Minibinder substitutions against an Acinetobacter IS200/IS605 family transposase

A serine that follows a proline in a helix marks this site on the target, an IS200/IS605 family transposase from Acinetobacter. A 63-residue minibinder sets a helix against that serine and pairs a strand with a nearby target strand. All structures and outcomes here are computed, and none has been measured.

Target sequence: MTAHPHCKYNLDFTLVLKTKDNKSFFDEAMLCRVKEIVKKLSSENDIELTGFDGHENHIKLNLLMHPNLTPSKFINTLKTVTSRHLRKEFPIQQSQFYYKERVIWDRGYCLVTSGDFGHTIDTYLNNEI

Starting binder: MKAYFKLTYEDKKTGEQVIVELRIKTDDEELVDRIWRAYQDAKVEDKLEGYKLVRVALVVTDN

Here is the predicted structure of the unmutated complex.
């Protein structure tokens, strides 16, 4: 049997994205749409969305993905596509929080392997890193 | 951008954990992705004597 080490490991990650300026932008309807969009984008990139935790100013995603994925490309696609859809579908909320802006996400992100990274995630959310 | 890597190593005999931090200021997203990949490979390959890399965290922020 041929060894396939790159085929034998998908890793479980938590990805945290926060809204630009930590604004409480998301309501339930927006988060439902973000989850749908993230699930579709994940499946198109051989990533399984195994958990979704939405909050008013951030999301936490549990992702099962191959470690050869380039995180910046996936994350940038996620931000671009969700921003475009939310701007089109929720124009009143968009203008109330991000007047004349196309970007709703903070430029950063927090990407951790599964485990207790609560302190690291909180530090990111609070702009303390 | 700033990239902060927090690495948790575990002593294979005792289970005691040690944290190593790396902070990089760069505009090169591909460099950050390559470093991330290298740590994931190191975690899976587990070639260190005495310790294993058990967790990797990456936080990217603005400058």
């Amino acid at each position: 049997m041929t060894a396939h080490p790159h085929c034998k490991y998908n890793l479980d990650f938590t990805l945290v994205l926060k809204t630009k300026d930590n604004k409480s932008f998301f309501d339930e309807a927006m988060l439902c749409r973000v989850k749908e969009i993230v699930k579709k984008l994940s499946s198109e990139n051989d990533i399984e969305l195994t958990g979704f935790d939405g909050h008013e100013n951030h999301i936490k995603l549990n992702l099962l993905m191959h470690p050869n994925l380039t995180p910046s490309k996936f994350i940038n696609t996620l931000k671009t596509v969700t921003s475009r859809h939310l701007r089109k579908e929720f124009p009143i909320q968009q203008s109330q929080f991000y007047y004349k802006e196309r970007v709703i996400w903070d430029r950063g992100y927090c990407l951790v392997t599964s485990g207790d990274f609560g302190h690291t995630i909180d530090t990111y959310l609070n702009n303390e890193i | 951008m700033k990239a902060y890597f927090k690495l948790t190593y575990e002593d294979k005999k005792t289970g005691e954990q040690v944290i190593v931090e790396l902070r990089i200021k760069t505009d090169d997203e591909e460099l950050v992705d390559r470093i991330w990949r290298a740590y994931q490979d190191a975690k899976v390959e587990d070639k260190l004597e005495g310790y294993k890399l058990v967790r990797v965290a990456l936080v990217v922020t603005d400058n």

In the starting model, the binder's third strand pairs through V56, L58 and V60 with target T113, L111 and Y109. On the binder's first helix, D33 hydrogen-bonds to target S72, while W36 and Q40 lie against target F13. Each variant is compared with the baseline, the best design up to that point. Substituted positions always belong to the binder.

A57E lowers predicted affinity. The third-strand alanine rests on target V112 and F117. Glutamate keeps those contacts and adds a hydrogen bond to target T120, but binder V56 loses a backbone hydrogen bond to target T113. A long, charged side chain may fit poorly on this nonpolar patch and disturb the pairing next door.

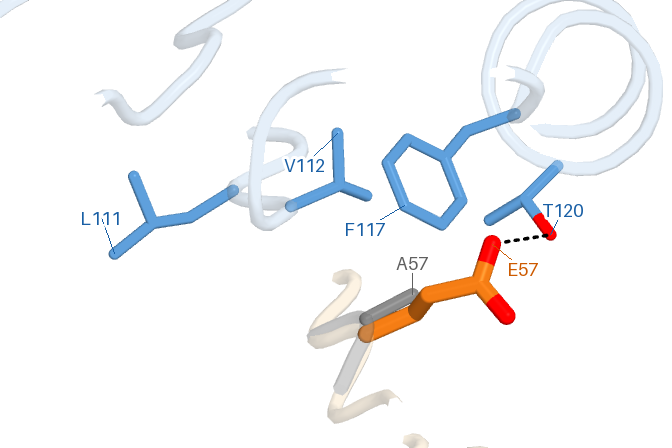
A57E beside target V112, F117 and T120, with the old side chain gray, the new one orange and target residues blue. Dashes in these pictures mark polar contacts in a single prediction; a bond that most other predictions lack is treated as absent in the text.

With D33P + V59K, predicted affinity falls sharply. The baseline's D33 sits against target T70, P71 and S72, and its V59 against target C110, Y124 and I129. The variant has no reliable bound model. Proline could distort the helix and lysine brings charge to a hydrophobic surface, but their effects cannot be separated.

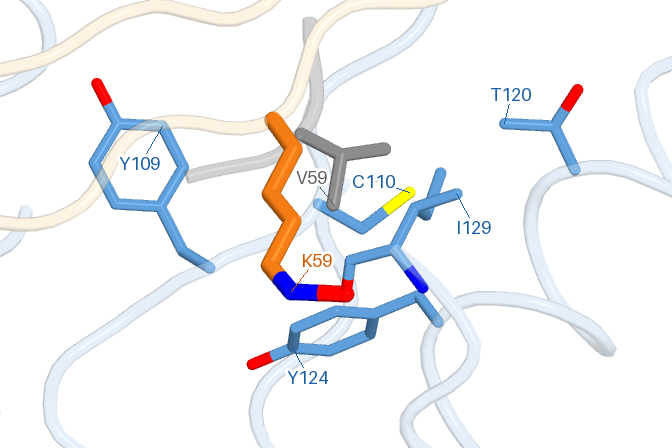
V59K with target C110, Y124 and I129.

D33Q + D62E is predicted to be very harmful. Q33 still bonds to the backbone of target S72, but gives up the other S72 bond and the P71 contact, reaching target Y109 instead. In the binder's terminal loop, E62 preserves the salt bridge to target R107. Binder R55 and A57 both lose target F117. The larger local change is at position 33, though this pair cannot establish the cause.

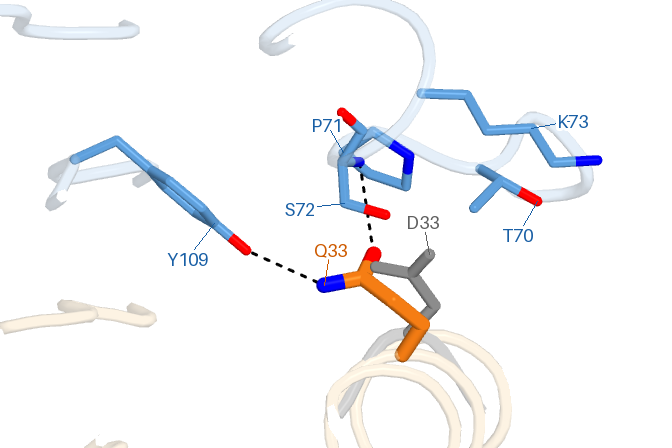
D33Q with target T70, P71, S72 and Y109.

D33E alone brings a large fall in predicted affinity. No dependable placement of the binder emerges, so glutamate's contacts are unknown. The charge is unchanged and the side chain is just one carbon longer, which suggests that aspartate's short reach matters at target S72.

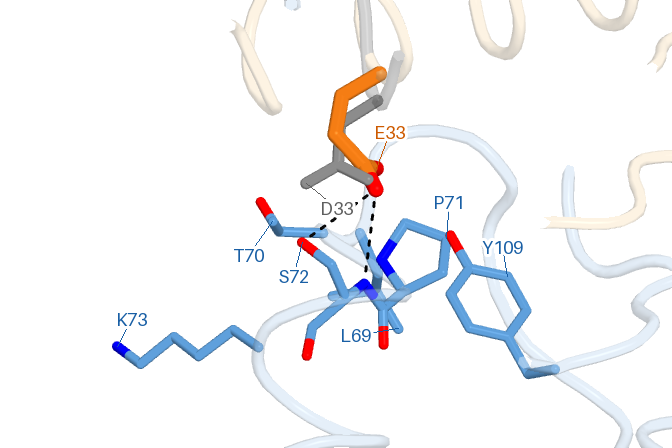
D33E near target T70, P71 and S72.

For D33K, predicted affinity also drops steeply. Again the bound arrangement is uncertain. Lysine is long and positive and cannot accept hydrogen bonds as aspartate does, so it is probably a poor partner for the backbone NH and hydroxyl of target S72.

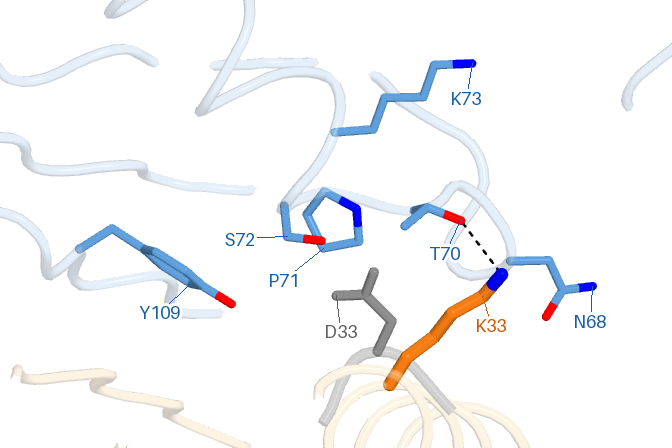
D33K near target P71, S72 and K73.

D62Q is predicted to be harmful. Glutamine still lies against target R107 and removes a like-charge approach to target D106, but the R107 salt bridge is gone. A negative charge near this arginine seems worth keeping.

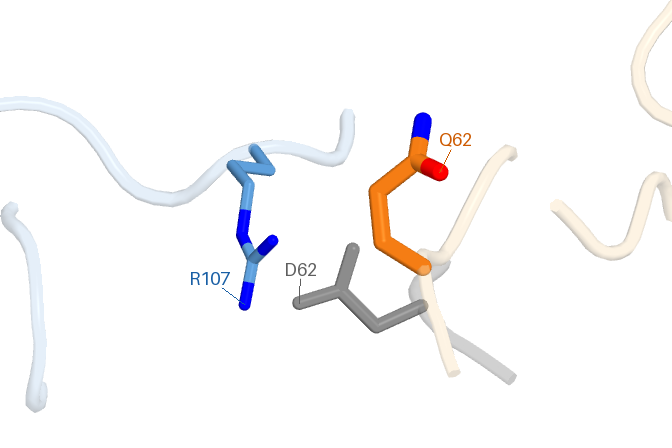
D62Q beside target R107.

Predicted affinity rises with Y39A + D62E, which becomes the baseline. Helix position 39 has no persistent target contact as either residue. E62 touches target R107 and avoids D106, though here it forms no salt bridge, and binder R55 gains contact with target D116. Keeping an acid near the arginine with less repulsion may help, but neither substitution can be credited alone.

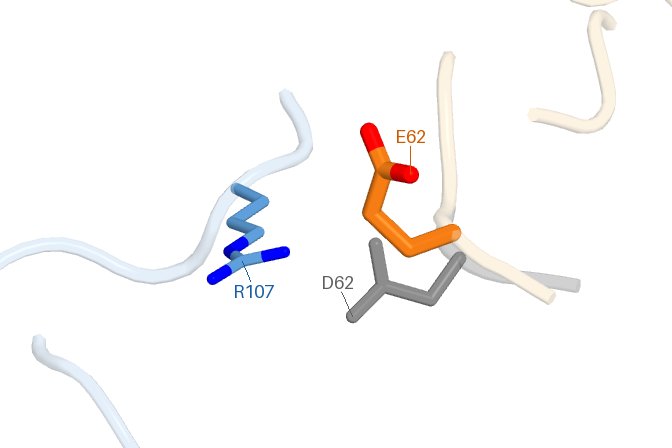
D62E beside target R107.

K6L sends predicted affinity far down. In this baseline the first-strand lysine only grazes target F117 and T120. Leucine settles against T120, and binder R37 gains a hydrogen bond to target N68. These contacts do not explain the loss, although leucine cannot make the hydrogen bond to T120 that lysine makes in the starting model.

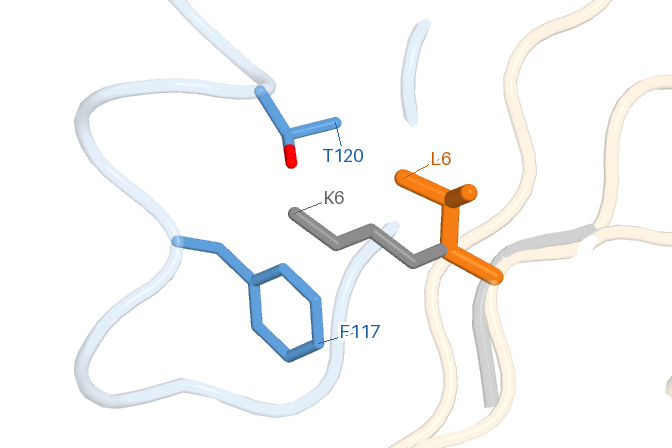
K6L with target F117 and T120.

R55G is predicted to be helpful and is carried forward. The third-strand arginine leans on target D116 and F117, whereas glycine just skims target T113 and F117. Binder K6 regains its hydrogen bond to target T120. Shedding a bulky side chain may let the neighboring residues seat better.

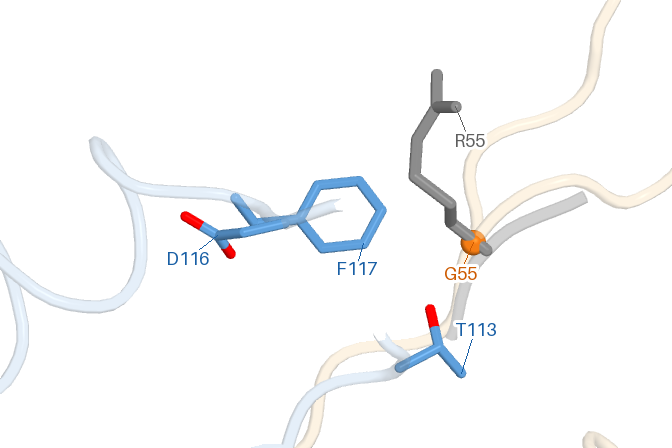
R55G with target T113, D116 and F117.

Under T8F + V59Y, predicted affinity falls a long way. On the first strand, F8 reaches target F117, which threonine scarcely meets. Y59 holds target Y124 and I129 but loses C110, and the bond from binder K6 to target T120 disappears. Either ring, or both, may be too bulky.

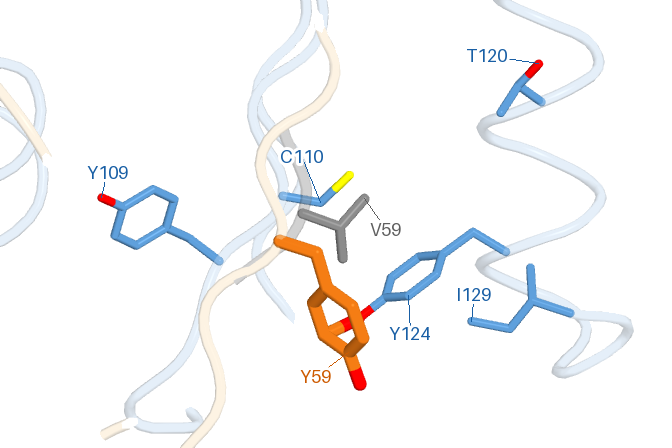
V59Y with target C110, Y124 and I129.

D33N + V56E is predicted to do serious harm. N33 retains a hydrogen bond to target S72 but loses its backbone bond and the P71 contact. E56 keeps the strand pairing with target T113 without valine's packing against it. Binder K6 and E29 lose their bonds to target T120 and N76, respectively. Both substitutions weaken local contacts, so either could be responsible.

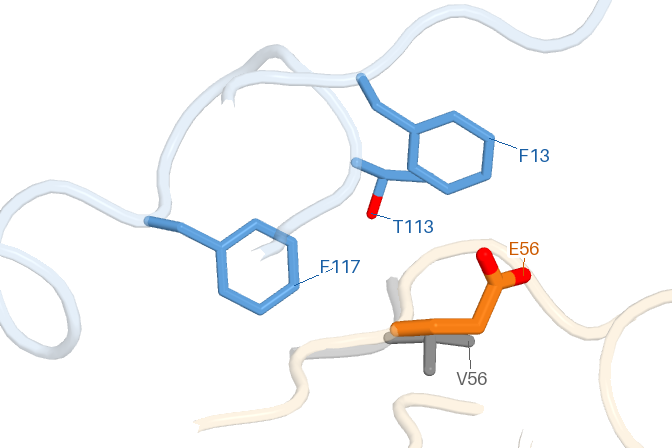
V56E with target F13, T113 and F117.

T8V raises predicted affinity and joins the baseline. Swapping threonine's hydroxyl for a methyl turns a marginal contact with target F117 into steady packing. The aromatic ring probably favors a nonpolar neighbor, and valine supplies one without added bulk while remaining well suited to a strand.

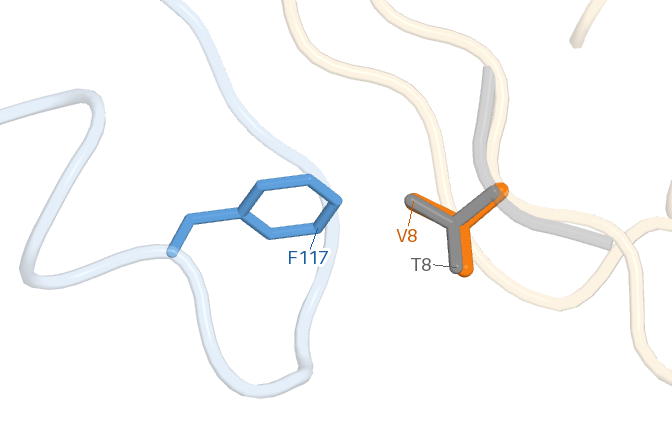
T8V beside target F117.

Predicted affinity falls with Q40D. Like glutamine, aspartate lies on target L11 and F13. Binder W36 gains contact with target T113, while binder R37 loses its packing on target N68. Placing a charge against hydrophobic side chains is the likely cost.

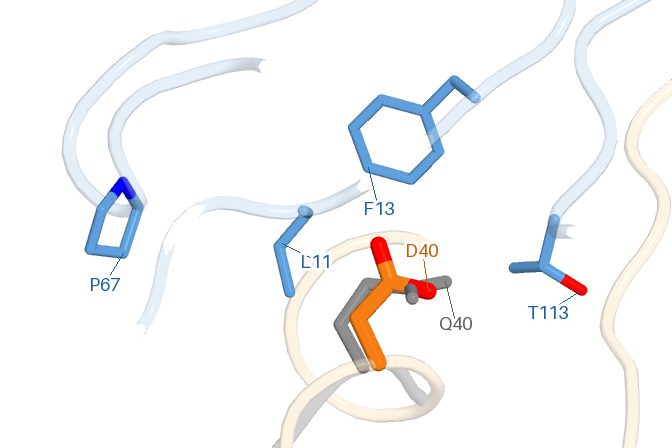
Q40D with target L11, F13 and P67.

E29Q is predicted to be harmless, with no clear gain, and the baseline stays. This helix position still touches target S72 and adds a hydrogen bond to target Y109. Binder D33 loses target P71 and its bond to the S72 backbone, and binder K6 loses its bond to target T120. The changes may offset one another, and the charge at 29 appears dispensable.

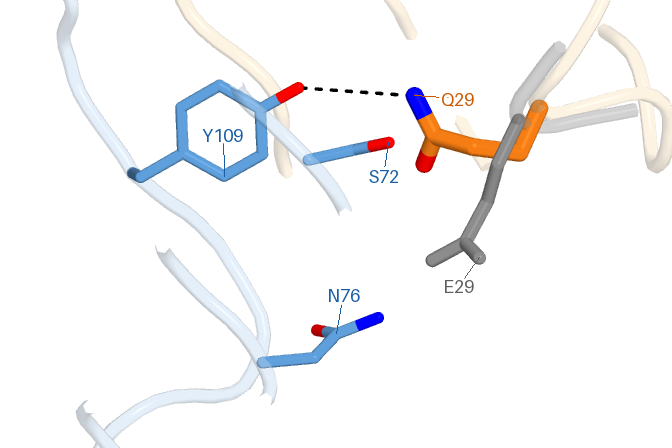
E29Q with target S72, N76 and Y109.

D33T + V60Y cuts predicted affinity heavily. T33 keeps target T70 and a hydrogen bond to S72, but loses P71 and the S72 backbone bond. Y60 pairs and packs with target Y109 as valine does. New contacts from binder M1 to target R107 and binder Q40 to target P67 do not compensate. The result fits the other position 33 variants, though the tyrosine may contribute.

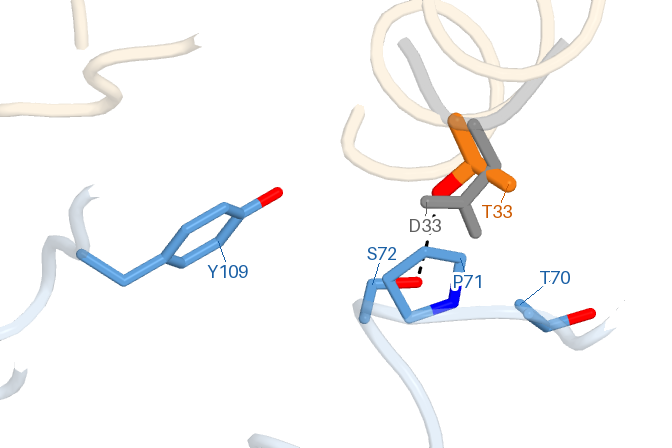
D33T with target T70, P71 and S72.

V59M is predicted to be harmful. Methionine keeps target C110, Y124 and I129 and extends to T120 and T123, so the wider contact brings no benefit. A compact, branched side chain may better support the paired strand, consistent with the lysine and tyrosine variants.

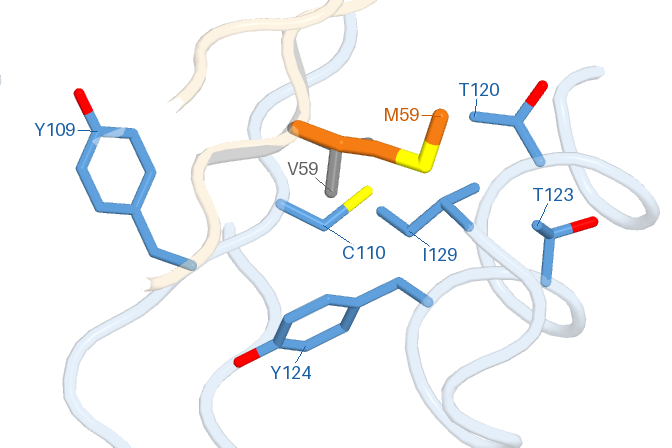
V59M with target C110, T120, T123, Y124 and I129.

V54A leaves predicted affinity about level and is not adopted. Both side chains on this third-strand position only brush target T113 and S114, so there is probably little to lose. The bond from binder K6 to target T120 drops out without evident cost.

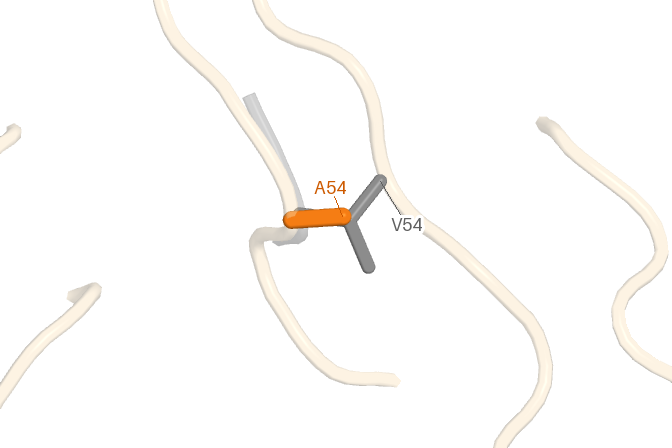
V54A, with no target residue near enough to be drawn.

The best design carries T8V + Y39A + R55G + D62E. Its predicted affinity is far above that of the start, and its interface is modelled with confidence.

Final binder: MKAYFKLVYEDKKTGEQVIVELRIKTDDEELVDRIWRAAQDAKVEDKLEGYKLVGVALVVTEN

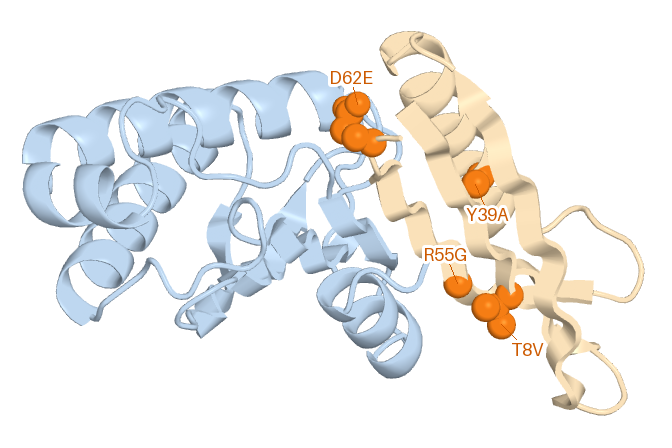
The final complex, with the target pale blue, the binder pale orange and side chains that differ from the start as orange spheres.

The predictions favor a binder that pairs positions 56, 58 and 60 with the target strand from Y109 to T113 and keeps compact nonpolar side chains alongside. That means alanine at 57 and valine at 8 against target F117, and valine at 59 against target C110, Y124 and I129. Glycine is preferred to arginine at 55.

On the binder helix, they favor aspartate at 33 facing target S72, since every variant replacing it fares much worse, even with glutamate. Neutral glutamine suits position 40 over target L11 and F13. Binder W36 covers target F13, P71 and L111 in the model, but is never varied. Lysine at 6 near target T120 and an acid at 62 near target R107 are worth keeping, while binder positions 29 and 54 tolerate the mild changes tried. The predictions argue against charge on the hydrophobic patches and against longer side chains at 33, 57 or 59, even when they reach new target residues.